Biochemist: The target is a GTPase family protein from Ruminococcus: MYENYRREDIENHIHKIGFHPLDVMVTGATGAGKSSTLNSFFDKVVAKVGEGVDPETMELSAYSLTDQMRFWDMPGLGDGIQRDVAHAKKITDLLLRTHHERFYFLDMAVIIVEAGTRDIGTTLNLMEHVLRGNLPADRILVALNQADFAMKGRHWDARHNCPDAVLKAYLEERADSLKRRIYESTGIRLCRPVYYSARYRYHIDKLYDLIIDHMPDSPRKISA

The starting minibinder is: MEEIKREMLALYREAKAALRRGEVSEEEVEALERRFEEVWARFEERAEREGLPFGRYSLFVMIRFYFEILVDELKALVEAQR

Modelled complex:
């Protein structure tokens, strides 16, 4: 379904800029739905829930979108202090990894957050300790998954596959609140998060649009 | 290059199997690391010789990344067993 979504726009942008493949890391707390989101992008199972992307299917994930845009599933955070520190270090090392000492390997980050959670500590730690100083703010996107369950399943209109007015107002406020709280805590100003449901394939096009519309205008170069 | 990829994935599977068992010795973890580094050295030599494109090279970088995550988990398991 989304394999060819706006493919010409993606290819034209990358060709114009002269990127090597645009590499997007996907990160967030364990249980936020990273695997479900990736599976929605590819219209097939590329990651088992709770296990991340299997290296045996890794080429399929990168290839099935385009040879120009690839998504890389990061280890989940929030599984314990020792594991989080180790994973954060590995993610940081990957963010600083270069190709031919000219360009950084990773180009963008998409942080997946549960729409219904008020606890954004994992997101704030990621912003503060992994992303700040290593990835410019205009290359960081946040998306709110599980929009259908944000009010514990209430106010989801299953007939029309969308939130009703109550849930929509709630989700709009959650997106605004998340942007504000990240700025207040970290000083980092991000685009307004998109809310979606990987489970019900709701607003997957909006999530794609967020990513495509914010593709960088230049490679992530090593400062001379 | 497919042979080198298969070797790296086999080491990944060994590391994953050790983690699923819930027990591993420090010596086993060190052996996995040494074997992966030997395969990686062969990869780098061949990638340079063949002029491997970035899109292909980076897939191996990601295999290494995921393998190193498993090794970190295994090292934590070794520490927990002490």

Structural biologist: Every structure and every effect on binding here is a computational prediction, not a measurement.

Biochemist: Binder Lys5 forms a salt bridge with target Glu59, Val61 touches target Arg97, and Met62 rests against target Trp72, Leu94 and Phe105. True or false: K5H, V61D and M62D together weaken binding.

Structural biologist: True, predicted binding is far weaker, with no reliable placement on the target. Burying charge against a hydrophobic patch is a likely cause, though the substitutions can't be separated. The start remains our working design.

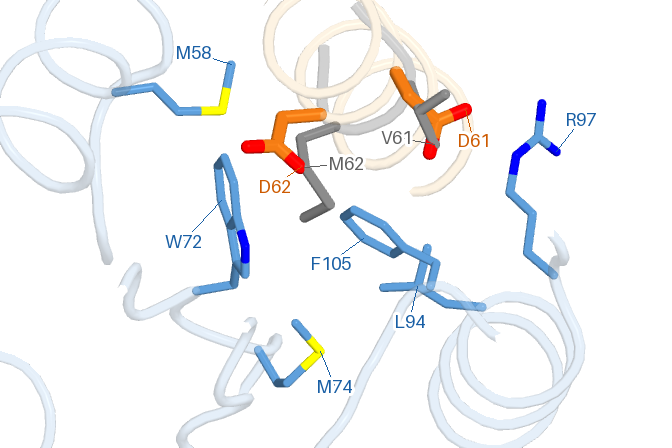
M62D and V61D overlaid on the earlier pose near target Trp72, Leu94, Arg97 and Phe105, with old side chains gray, new ones orange and target residues blue. Dashes in these pictures mark polar contacts in a single prediction; the description keeps to bonds found in a majority of the models.

Biochemist: Binder Leu9, in helix 1, touches target Pro55. How is binding affected by L9I?

Structural biologist: Hardly at all in the prediction, so leucine stays. Isoleucine keeps that contact and adds target Glu56; the similar side chains seem interchangeable here.

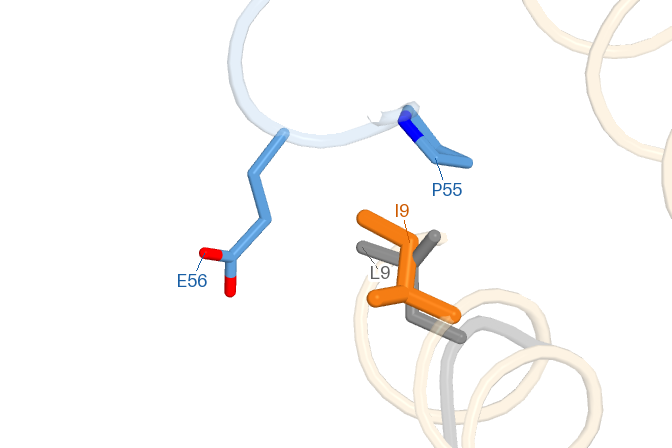
L9I beside target Pro55 and Glu56.

Biochemist: In helix 3, binder Ile69 nestles against target Pro75, His87 and Lys90. Does I69D weaken or strengthen the grip?

Structural biologist: It weakens the modelled grip, so isoleucine stays. The bound arrangement becomes uncertain. Even with a lysine nearby, a short carboxylate probably can't replace the nonpolar packing.

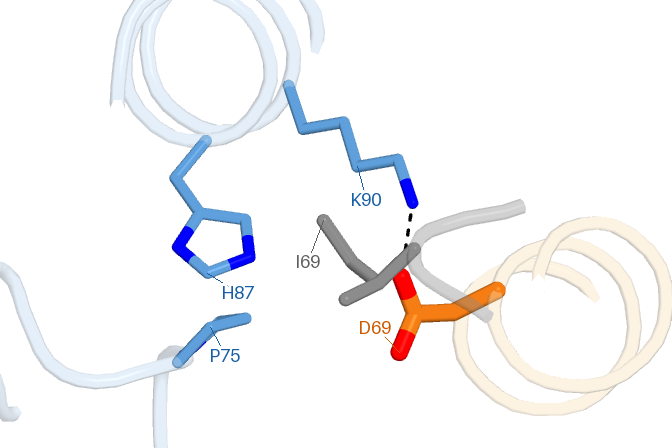
I69D with target Pro75, His87 and Lys90.

Biochemist: Binder Asp72 makes a salt bridge to target Lys90. True or false: the D72V mutant would outperform the working design.

Structural biologist: False, they are predicted to roughly tie, and valine isn't adopted. It touches target Ala86, His87 and Lys90, perhaps making up for the lost bridge through packing.

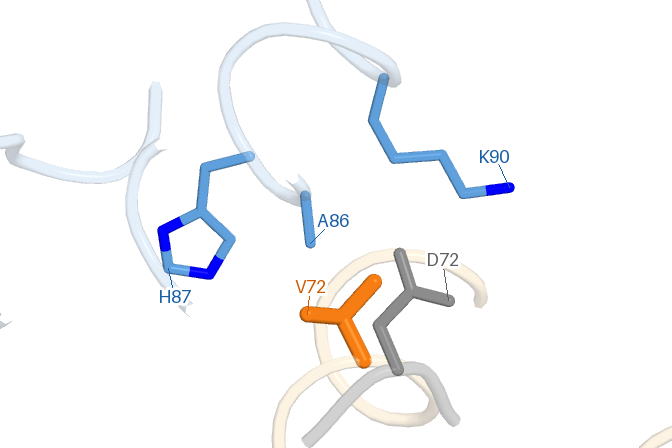
D72V with target Ala86, His87 and Lys90.

Biochemist: Binder Tyr66 contacts target Pro55 and Met58 and hydrogen-bonds to the backbone of target Asp73. Is binding lower or higher after Y66F?

Structural biologist: Higher, as computed, and this becomes the working design. The binder shifts, setting the ring against target Leu60 and Trp72. Binder Tyr12 also reaches that leucine, while binder Lys5 switches its salt bridge from target Glu59 to Glu56. Losing the hydroxyl may free the ring to occupy a more hydrophobic spot.

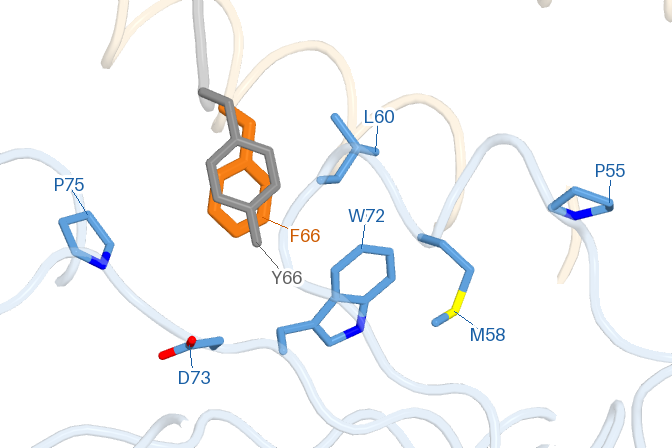
Y66F among target Pro55, Met58, Leu60, Trp72 and Asp73.

Biochemist: Binder Asp72 still pairs with target Lys90, while binder Glu73 bridges to target Arg83 and hydrogen-bonds to target His87. True or false: D72A with E73D makes a weaker binder.

Structural biologist: False, it is predicted to be stronger, and both carry forward. Binder Ala72 only grazes target Ala86, and binder Asp73 keeps both polar partners. The shorter acid may hold them with less flexibility to lose, but either substitution could be responsible.

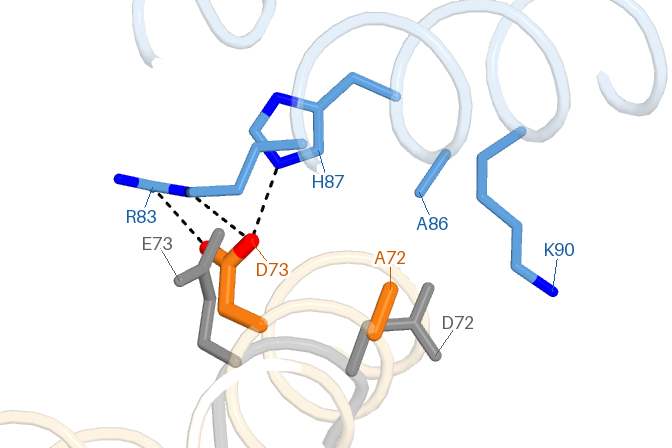
D72A and E73D with target Arg83, Ala86, His87 and Lys90.

Biochemist: Binder Arg56 touches target Glu51, Phe65 sits among target Met74, Pro75, Lys90, Ile91 and Leu94, and binder Ala72 brushes target Ala86. How do R56K, F65L and A72L together affect binding?

Structural biologist: Very negatively in the model, so none is kept. The binder moves: its Lys56 finds no lasting partner, Leu65 meets target Leu94 and Phe105, and Leu72 meets target Lys90 and Ile91. Binder Phe54 loses target His99 and Phe105. Removing the ring at 65 may unseat the helix, though that isn't isolated.

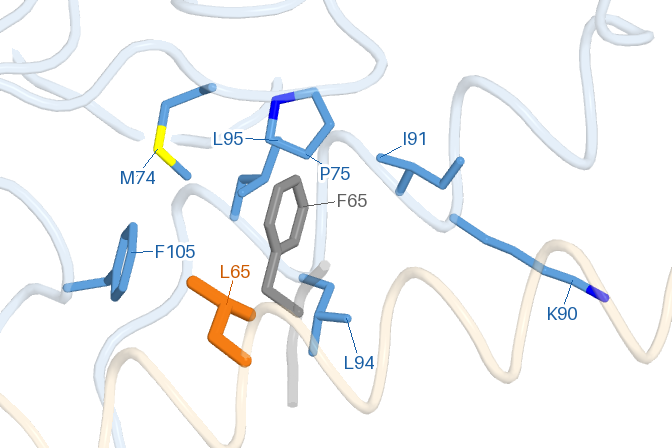
F65L among target Met74, Pro75, Lys90, Ile91, Leu94 and Phe105.

Biochemist: Binder Asp73 holds target Arg83 and His87. Does D73L loosen or tighten the grip?

Structural biologist: It loosens the predicted grip greatly, and aspartate stays. No convincing complex emerges, presumably because leucine can supply neither the salt bridge nor the hydrogen bond.

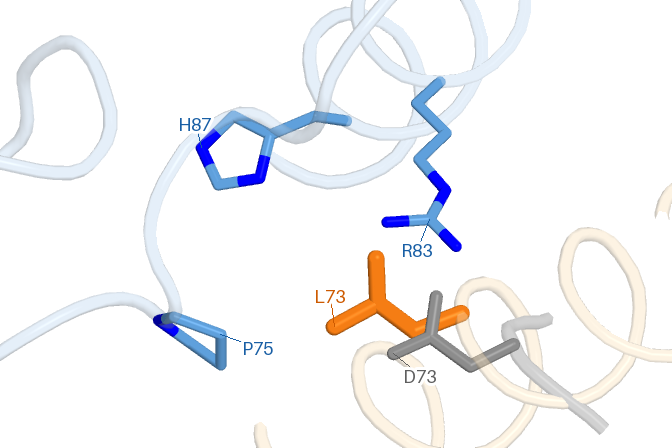
D73L near target Pro75, Arg83 and His87.

Biochemist: Binder Met62 contacts target Trp72 and Leu94, Phe66 contacts target Leu60, Trp72 and Asp73, and Ala72 skims target Ala86. True or false: a mutant with M62L, F66H and A72F would beat the working design.

Structural biologist: False, it is expected to bind far worse and is dropped. Its placement is unclear. A branched leucine and a polar histidine might disrupt packing around target Trp72, or the added phenylalanine might crowd the interface.

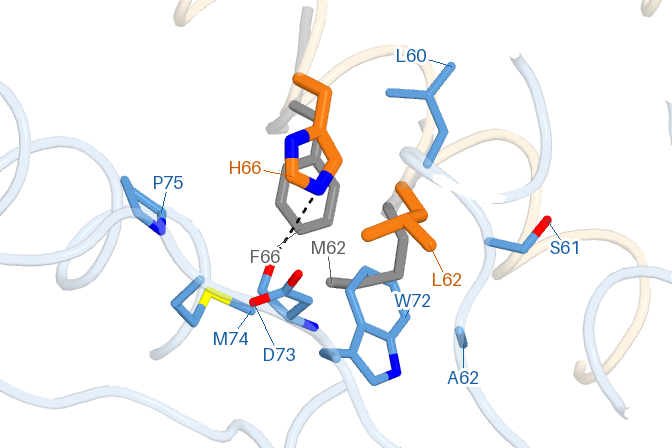
M62L and F66H near target Leu60, Trp72, Asp73 and Met74.

Biochemist: Binder Leu59 leans on target Trp72, Phe65 fills the pocket around target Met74 and Ile91, and Glu68 lies against target Lys90. Is binding lower or higher after L59G, F65S and E68F?

Structural biologist: Much lower by prediction, so the working design stands. There is no dependable pose to inspect. Serine probably leaves the pocket empty and glycine may destabilize the helix, but no single substitution can be blamed.

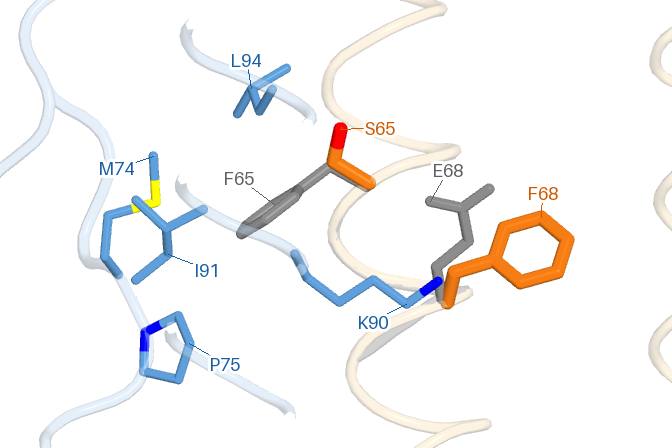
F65S and E68F overlaid on the earlier pose near target Met74, Pro75, Lys90, Ile91 and Leu94.

Biochemist: Binder Ala76 has no consistent contact with the target. True or false: A76I weakens binding.

Structural biologist: False, computed binding strengthens, and isoleucine joins the working design. It reaches target Gln82 and Arg83, likely extending the interface over the nonpolar parts of those side chains.

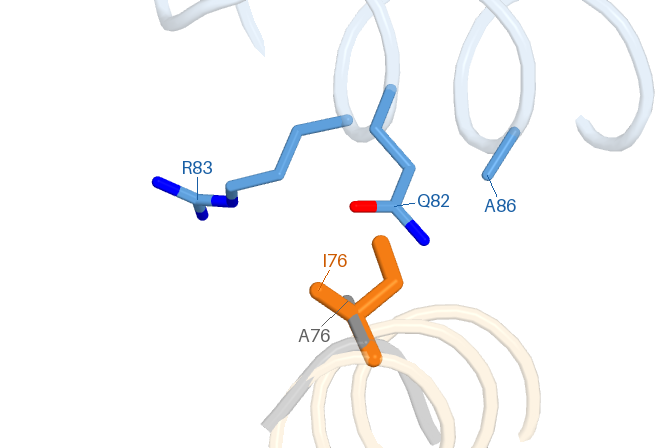
A76I with target Gln82, Arg83 and Ala86.

Biochemist: Binder Met62 lies against target Trp72 and Leu94. What does M62F do to binding?

Structural biologist: It harms predicted binding severely, so methionine stays. The binder no longer docks in a well-defined way, suggesting that a rigid ring can't fit where the flexible chain does.

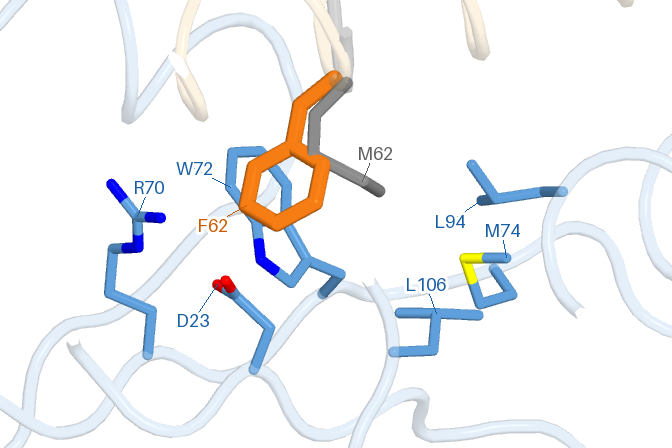
M62F overlaid on the earlier pose near target Arg70, Trp72, Met74 and Leu94.

Biochemist: Binder Val61 now touches target Phe105. Does V61A weaken or strengthen the hold?

Structural biologist: It weakens the modelled hold, and valine is retained. Alanine touches the same residue, so the contacts alone don't explain the drop; it may simply bury less surface.

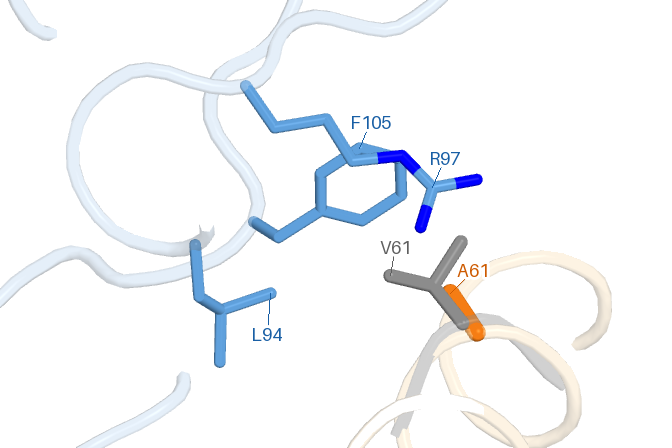
V61A with target Leu94, Arg97 and Phe105.

Biochemist: Binder Leu9 now rests on target Glu56, and Ile69 on target Pro75, His87 and Lys90. True or false: L9R with I69Y would outperform the working design.

Structural biologist: False, it is predicted to fall far short, and neither is kept. Binder Arg9 bridges to target Asp54, but binder Lys5 loses its bridges to target Asp54 and Glu56. The tyrosine keeps target Pro75 and His87, hydrogen-bonding to the latter, but loses Lys90. The new polar contacts apparently don't repay those losses.

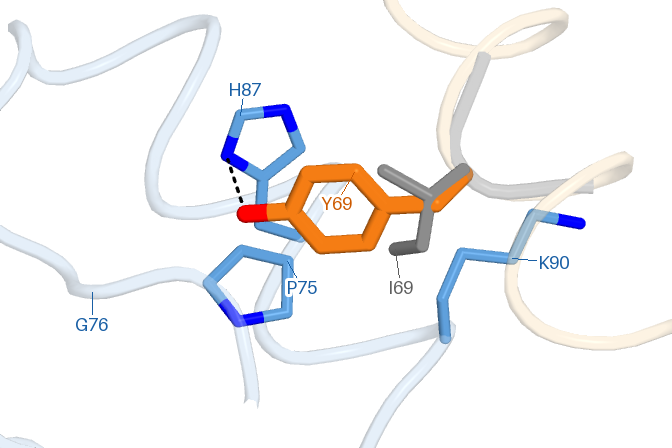
I69Y with target Pro75, Gly76, His87 and Lys90.

Biochemist: Binder Tyr12 touches target Leu60, Leu59 touches target Thr57 and Trp72, and Arg64 sits near the like-charged target Arg97. Is binding lower or higher after Y12H, L59I and R64E?

Structural biologist: Higher in the prediction, and all three are kept. Binder His12 still touches target Leu60, Ile59 meets target Arg70, and Glu64 forms a salt bridge with target Arg97. Turning repulsion into attraction is a plausible contributor, although no mutant isolates it.

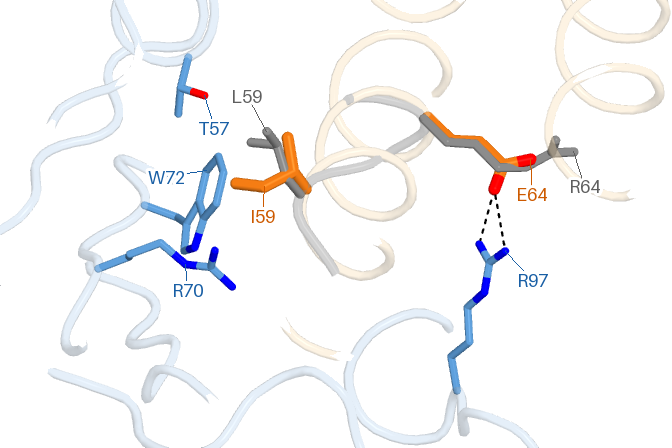
L59I and R64E with target Thr57, Arg70, Trp72 and Arg97.

Biochemist: Which design is best overall?

Structural biologist: The one carrying Y12H, L59I, R64E, Y66F, D72A, E73D and A76I, which has a confidently modelled interface and is predicted to bind far better than the start: MEEIKREMLALHREAKAALRRGEVSEEEVEALERRFEEVWARFEERAEREGLPFGRYSIFVMIEFFFEILVADLKILVEAQR

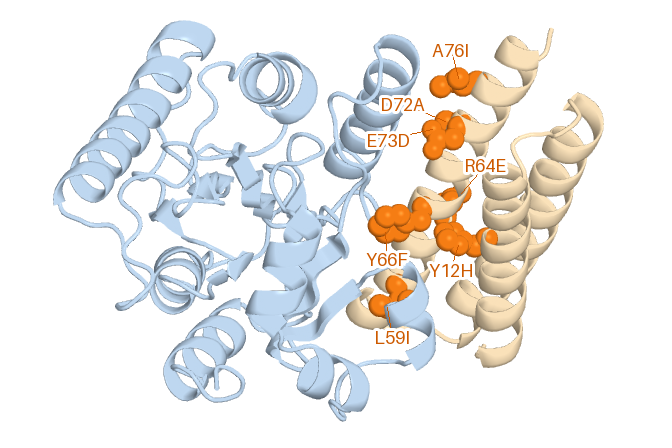
The final complex, with the target pale blue, the binder pale orange and side chains that differ from the start as orange spheres.

Biochemist: What does this target want from a binder?

Structural biologist: The predictions favor a hydrophobic face on binder helix 3: flexible Met62 against target Trp72 and Leu94, Phe66 against target Leu60 and Trp72, and branched Val61, Ile69 and Ile76 alongside. Binder Phe65 looks central too, though it changes only in combined mutants.

Around that face, they favor an acid at binder position 73 for target Arg83 and His87, and possibly another at 64 for target Arg97. Binder position 72 can do without its charge. They argue against aspartate at 69, phenylalanine at 62, shrinking 61 to alanine, and trading the acid at 73 for a hydrophobic side chain.